The target is a putative bacterial pterin-4-alpha-carbinolamine dehydratase.

Target sequence: MPGRGKRAKAPAKAKAGKSTSGLTGWNKVSGRDAIAKTFVFPDFNQAFSFMGRVAMEAERLGHHPEWRNDYNRVEVTLTTHKVGRVTSRDIAFAKIIDQLAGLA

Starting nanobody, numbered sequentially along the chain: DVQLVESGGGLVQPGGSLRLSCAASGRTVSRYVMGWFRQAPGKEREFVVAILSDGRTLDAVSLEGRFTISRDNAKNTVYLQINSLRPEDTAVYYCASSSRRPEFLWSLEEGYEYWGQGTLVTVSS

Folding the sequences together gives this model.
Amino acid sequence: MPGRGKRAKAPAKAKAGKSTSGLTGWNKVSGRDAIAKTFVFPDFNQAFSFMGRVAMEAERLGHHPEWRNDYNRVEVTLTTHKVGRVTSRDIAFAKIIDQLAGLA
Amino acid sequence: DVQLVESGGGLVQPGGSLRLSCAASGRTVSRYVMGWFRQAPGKEREFVVAILSDGRTLDAVSLEGRFTISRDNAKNTVYLQINSLRPEDTAVYYCASSSRRPEFLWSLEEGYEYWGQGTLVTVSS
Repeated sequence: MPGRGKRAKAPAKAKAGKSTSGLTGWNKVSGRDAIAKTFVFPDFNQAFSFMGRVAMEAERLGHHPEWRNDYNRVEVTLTTHKVGRVTSRDIAFAKIIDQLAGLA
Repeated sequence: DVQLVESGGGLVQPGGSLRLSCAASGRTVSRYVMGWFRQAPGKEREFVVAILSDGRTLDAVSLEGRFTISRDNAKNTVYLQINSLRPEDTAVYYCASSSRRPEFLWSLEEGYEYWGQGTLVTVSS
């Protein structure tokens, strides 16, 4: 009798990146697996410049935010649409976005 | 006159749990955004969680899900459940109620018009 075909079924666990402990100012909204943060700048030019820098990184990473701009404010929302939840890609991108907000 | 009165603070052991209450008067908690903030010694006040009028919640991700907001509309009260308490959770906890402001301000102090006097939570080390 042939042995049963044993397939090693790897646990379907996405390896989370670093925890969210360093994501100051980022928030979760219930009913949706996403994180969001509002960035406030001195004026529209600086808000738009920030958006331009984020857009360039989004394209390089192949990972794009949902966002809106209201004059000097930019609300950024991150989730991994393919799986409908926050993943390590979103957390890594959030850290990059925080660094870009520090550039005047 | 809107009044918010926090209660339930006290001395707790690490790893324990605590539920804070915020009794509201002059405003119906289900019609406004209700939030919790905290201020640790020597630090700025920081956002913890909020519950929106439609029942959605907004949670600071840096707190990693240890803080849960709920409300009891019949008692016009919101609650903060704090689990897995750590020494760094030692702070004065404030209840706040929103003004009519854009939704993205609800994790910031400027999104809130009315504030309680706070209740102290001390986690022994």

Every structure and outcome here is computed rather than measured, so any statement about binding is a prediction from a modeled interface.

The first design is Phe104→Arg/Glu110→Tyr, both in the binder's CDR3. Phe104 lies against the target's Thr38, Arg73 and Glu75 and hydrogen-bonds to Thr38 through its backbone, while Glu110 only grazes Arg73. The pair is predicted to be harmful, and the model cannot place the binder reliably. Adding a positive charge and removing a negative one near Arg73 could be unfavorable, but neither change is tested alone.

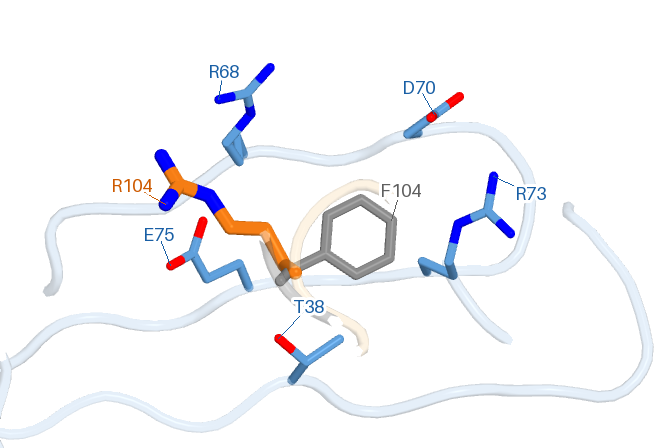
Phe104→Arg near target Thr38, Arg68, Asp70, Arg73 and Glu75, with the old side chain in gray, the new one in orange and target residues in blue. Only one of the repeated predictions is pictured each time, with dashes for its possible hydrogen bonds; only those that persist from model to model count as bonds in the text.

Ser107→Met replaces a CDR3 residue that hydrogen-bonds to the target's Asn27. This design ranks far worse than the baseline, which is still the starting sequence. No dependable binding pose emerges. Methionine lacks the hydroxyl and is much longer, so it may simply not fit where serine does.

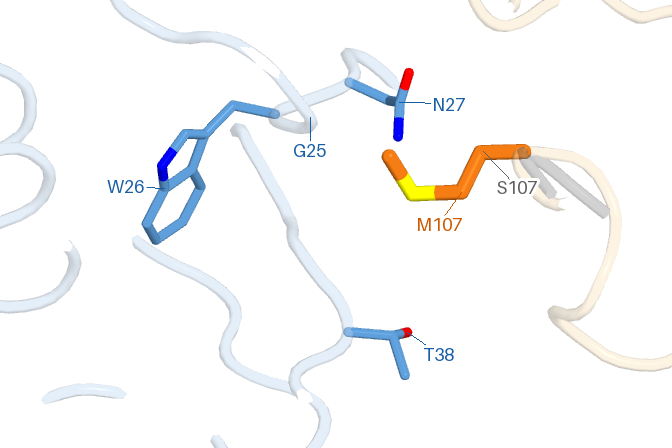
Ser107→Met laid onto the earlier design's pose, with target Gly25, Trp26, Asn27 and Thr38.

In CDR2, Leu58→His alters a side chain that also rests against the target's Asn27. The change is predicted to be deleterious, and it leaves the pose uncertain. A flat, polar ring is probably a poor substitute for leucine's branched hydrocarbon here.

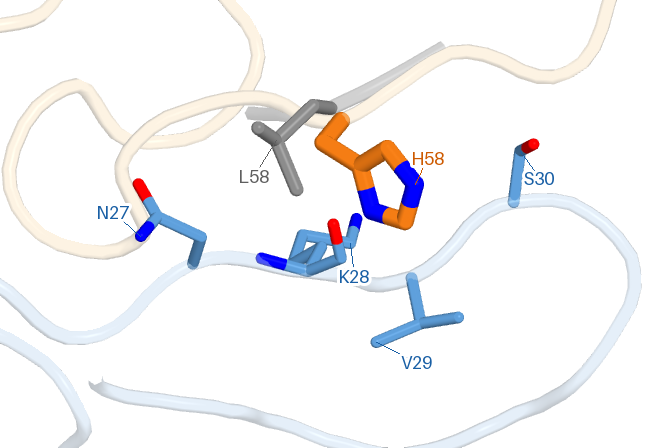
Leu58→His beside target Asn27, Lys28, Val29 and Ser30.

Arg56→Tyr, in the same loop, replaces a residue that only brushes the target's Val29 and Ser30. It ranks worse, with no trustworthy model of the complex. Such light contacts do not explain the loss, though arginine's charge or flexibility may matter.

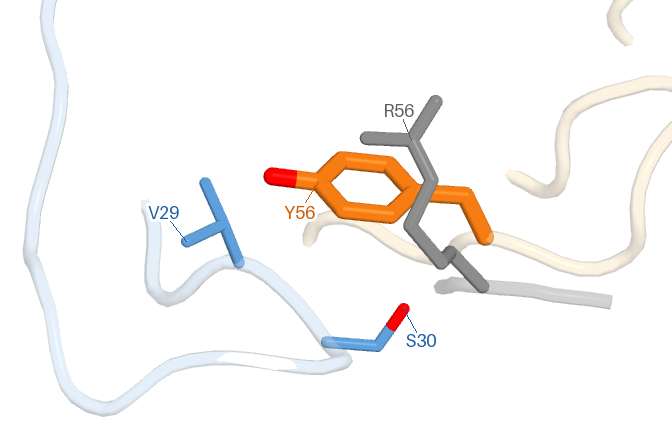
Arg56→Tyr near target Val29 and Ser30.

Leu58→Trp puts the largest aromatic side chain in place of the leucine touching the target's Asn27. The prediction is that this is harmful, and the binder's placement is again unreliable. Histidine and tryptophan differ in size and polarity but both carry rigid rings, which suggests a problem of shape.

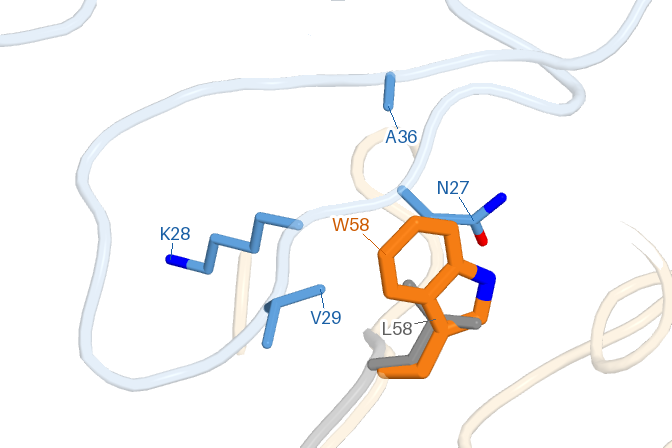
Leu58→Trp beside target Asn27, Lys28, Val29 and Ala36.

Glu103→Pro changes a CDR3 residue with no consistent target contact. This design ranks better and becomes the baseline. The proline makes no steady contact either, but other binder residues gain some: Leu58 reaches the target's Val29, Phe104 meets Arg68, and Leu108 settles against Thr38. Proline restricts the backbone, so it may hold the loop in a shape that presents its neighbors well. Removing the negative charge could also contribute.

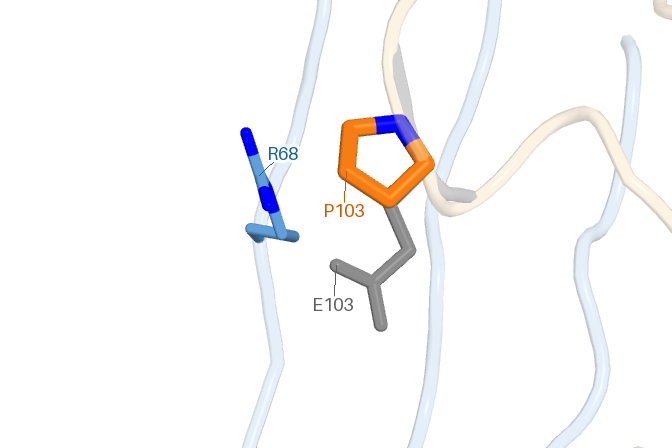
Glu103→Pro near target Arg68, with the old binder laid onto the new pose.

Phe104→Tyr adds a hydroxyl to a ring that now contacts the target's Thr38, Arg68, Asp70, Arg73 and Glu75. The change is predicted to be neutral and is not kept. Tyrosine retains the backbone hydrogen bond to Thr38 and gains one to Asp70, but its ring rests only against Asp70 and Arg73. The new polar contact plausibly offsets the lost packing.

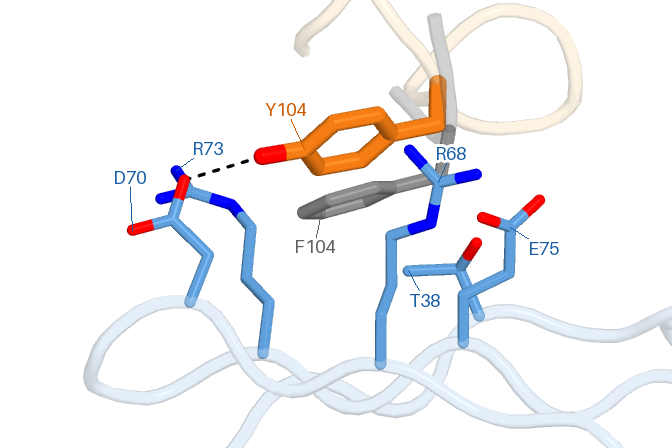
Phe104→Tyr among target Thr38, Arg68, Asp70, Arg73 and Glu75.

Next comes Leu58→Phe, at a leucine that now touches both Asn27 and Val29 on the target. It ranks far worse, and the model finds no convincing pose. Phenylalanine is as nonpolar as leucine, so hydrophobicity alone seems insufficient. This stretch of target strand appears to suit a branched aliphatic side chain better than a ring.

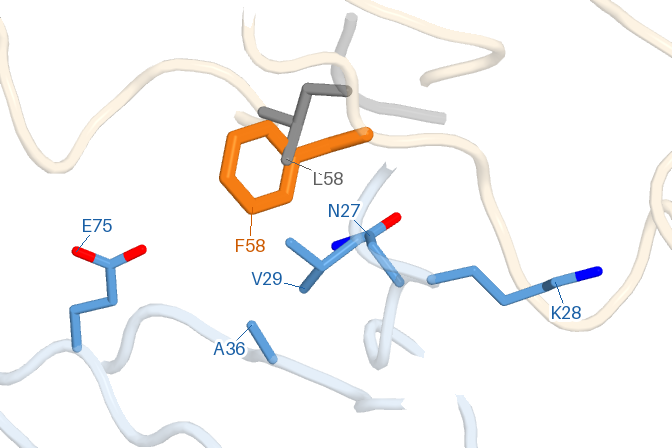
Leu58→Phe beside target Asn27, Lys28, Val29, Ala36 and Glu75.

Leu105→Asn swaps a CDR3 side chain lying against the target's Arg73 for a polar one of similar size. It is predicted to be harmless, with no real gain, so the baseline stays. The asparagine sits against Thr38 and hydrogen-bonds to both Thr38 and Glu75. Meanwhile the backbone hydrogen bond of the binder's Phe104 moves from Thr38 to Arg68, and framework Glu64 bonds to the backbone of the target's Ser21. This looks like an even trade, perhaps because new hydrogen bonds must also pay for the water they displace.

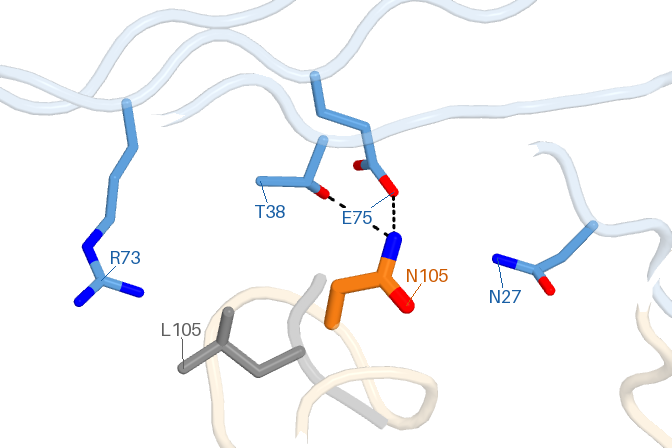
Leu105→Asn near target Asn27, Thr38, Arg73 and Glu75.

Ser107→Leu puts a branched, nonpolar residue in place of the serine that hydrogen-bonds to the target's Asn27. This is predicted to be strongly deleterious, and the pose cannot be resolved with confidence. Like methionine, leucine adds bulk and removes the hydroxyl, so either could be responsible.

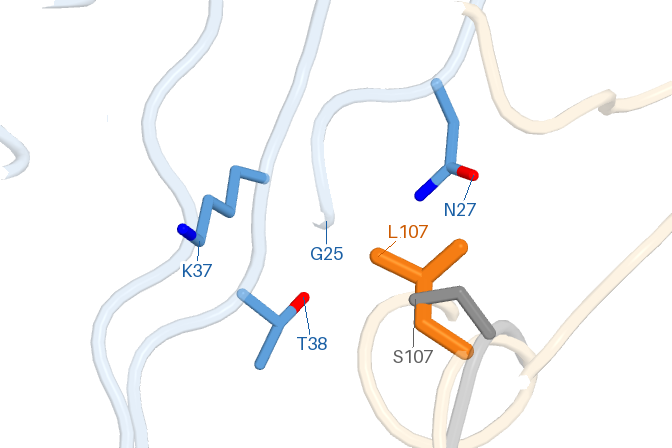
Ser107→Leu laid onto the earlier design's pose, with target Gly25, Asn27, Lys37 and Thr38.

Ser107→Asn offers the target's Asn27 an amide in place of the serine hydroxyl. The design ranks far worse and yields no reliable complex. Asparagine can both donate and accept hydrogen bonds, so polarity is apparently not enough. Limited room would account for all the replacements tried here so far.

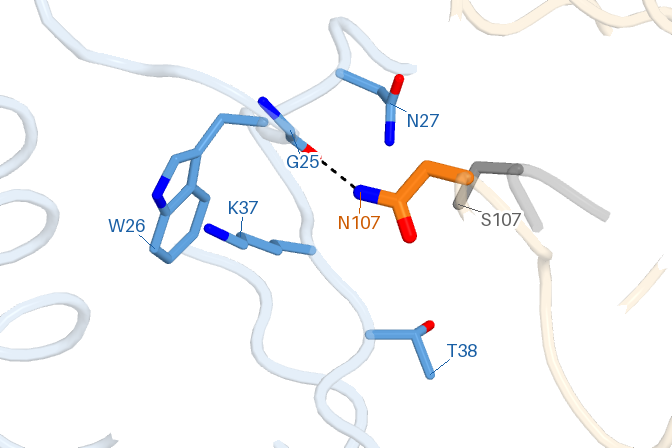
Ser107→Asn near target Gly25, Trp26, Asn27, Lys37 and Thr38.

Ser53→Gly/Pro102→Asp changes two loops at once. Ser53 in CDR2 has no stable target contact, and Pro102 in CDR3 just skims the target's Asp70. Together the changes are predicted to be beneficial, and both join Pro103 in the baseline. Gly53 stays out of contact, while Asp102 forms salt bridges with the target's Arg68 and Arg73, despite sitting close to the like-charged Glu75. The binder's Glu64 gains hydrogen bonds to Ser19 and the Ser21 backbone, and Phe104 loses its contact with Arg73. Charge pairing is an appealing explanation, but the glycine might help by relaxing CDR2, and the two effects cannot be separated.

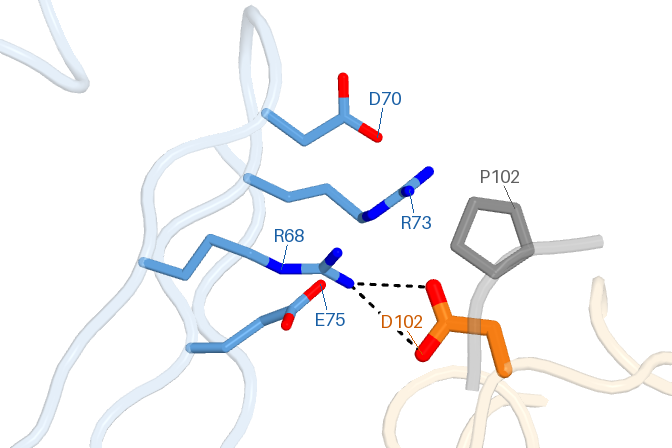
Pro102→Asp among target Arg68, Asp70, Arg73 and Glu75.

Ser107→Thr adds a methyl group to a serine that, in this baseline, makes only faint contact with the target's Asn27. The change is predicted to be very harmful. Threonine does rest against Asn27, and the binder's Ser62 picks up the target's Leu23, so the contacts do not explain the drop. Since the hydroxyl is retained, the simplest inference is that even slight extra bulk disturbs the loop or its fit to the target.

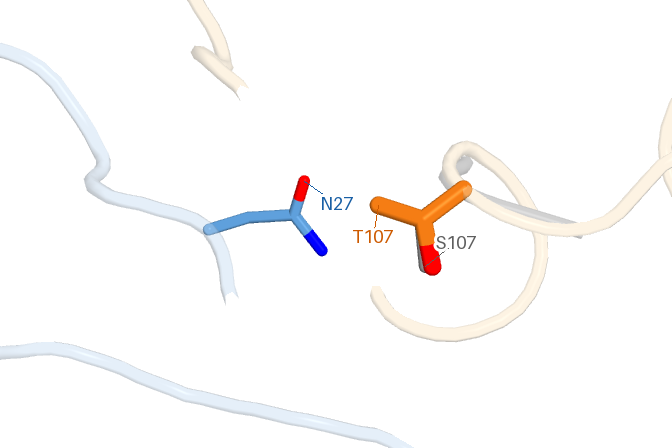
Ser107→Thr beside target Asn27.

Leu108→Val shortens a CDR3 side chain that leans on the target's Thr38. It ranks worse than the baseline. Valine makes no lasting contact with the target, probably because it lacks the reach to cover the threonine.

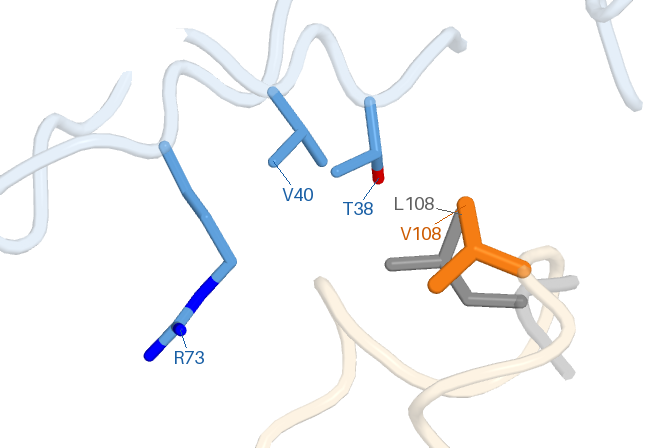
Leu108→Val near target Thr38, Val40 and Arg73.

Leu58→Phe is now tried on the baseline carrying Gly53 and Asp102, where the leucine still touches the target's Asn27 and Val29. The result is predicted to be strongly deleterious, with no credible pose. The poor fit of a ring thus seems to be a local matter that those other changes do not relieve.

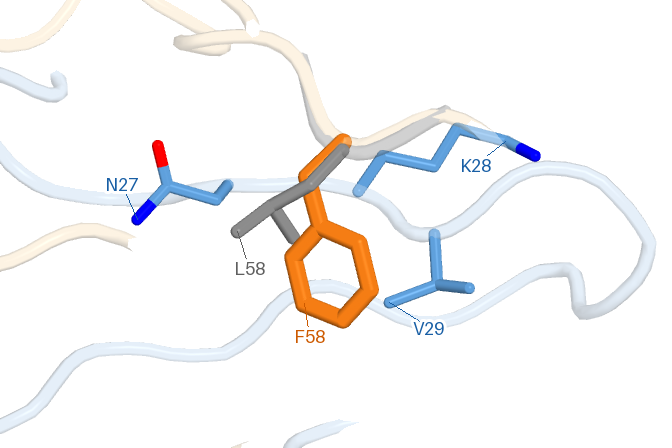
Leu58→Phe laid onto the earlier design's pose, with target Asn27, Lys28 and Val29.

Thr57→Ile/Asp102→Trp alters a CDR2 residue whose backbone hydrogen-bonds to the target's Ser30, along with the aspartate paired with Arg68 and Arg73. This design ranks far worse. Ile57 preserves the backbone bonding, and the binder's Asp59 gains contact with Lys28, but Trp102 loses the salt bridges and only grazes Asp70. The lost charge pairing is a likely contributor, although a cost from isoleucine cannot be excluded.

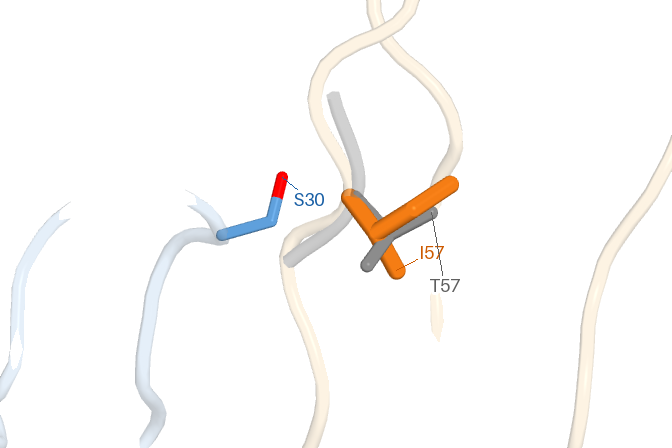
Thr57→Ile beside target Ser30.

Trp106→Leu trims a large CDR3 side chain that has no persistent contact with the target. It is predicted to be very helpful and becomes the baseline. Leucine makes no steady contact either, yet the binder's Pro103 now rests on the target's Val29, and Phe104 reaches Ala36. The effect is presumably indirect, with the smaller residue letting CDR3 sit more snugly against the target's strands.

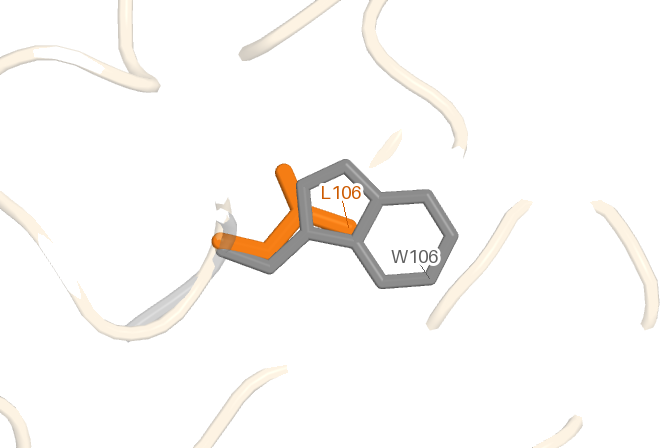
Trp106→Leu, with no target residue close enough to be drawn.

That design is the best overall. It carries Ser53→Gly/Pro102→Asp/Glu103→Pro/Trp106→Leu, ranks far better than the start, and has a confidently predicted interface.

Final sequence: DVQLVESGGGLVQPGGSLRLSCAASGRTVSRYVMGWFRQAPGKEREFVVAILGDGRTLDAVSLEGRFTISRDNAKNTVYLQINSLRPEDTAVYYCASSSRRDPFLLSLEEGYEYWGQGTLVTVSS

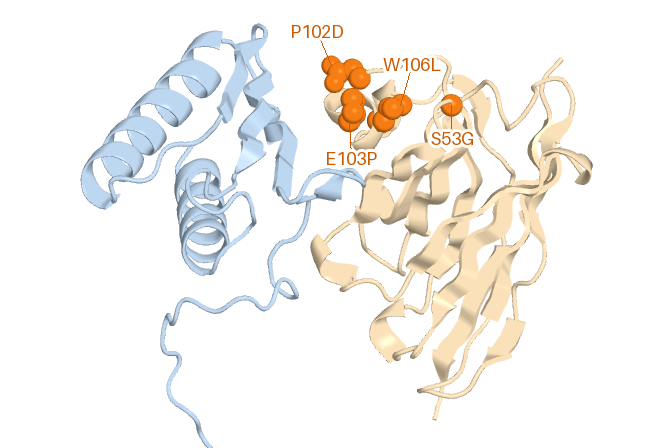
The whole final complex, with the target in pale blue, the binder in pale orange and side chains that differ from the start as orange spheres.

The predictions favor a binder that pairs its backbone with the target's stretch from Trp26 to Ser30. Binder Thr57, Asp59 and Val61 make main-chain hydrogen bonds to Ser30, Lys28 and Trp26, respectively. Framework residues extend the interface: Phe47 touches the target's Asn27, and Val61, Ser62 and Glu64 engage the loop around Ser19 to Leu23. Those framework positions are never varied, so their importance is inferred from the models alone.

Around the target's Asn27 and Val29, size and shape seem to matter most. The predictions favor leucine at binder position 58, serine at 107 and arginine over tyrosine at 56. Rings at 58 and anything larger than serine at 107 are the clearest things to avoid.

Near the target's Thr38, they favor phenylalanine or tyrosine at binder position 104 and a side chain with leucine's reach at 108, while 105 accepts either leucine or asparagine. Acidic residues appear to suit the area around the target's Arg68 and Arg73, though the exact pairing is uncertain. In the final model, binder Glu110 forms the salt bridge to Arg73, while Asp102 no longer shows its own and remains near the target's Glu75.

The predictions also favor proline at binder position 103 and leucine over tryptophan at 106. Neither residue makes steady target contact when introduced, which suggests that this target rewards the shape of CDR3 as well as the side chains that touch it.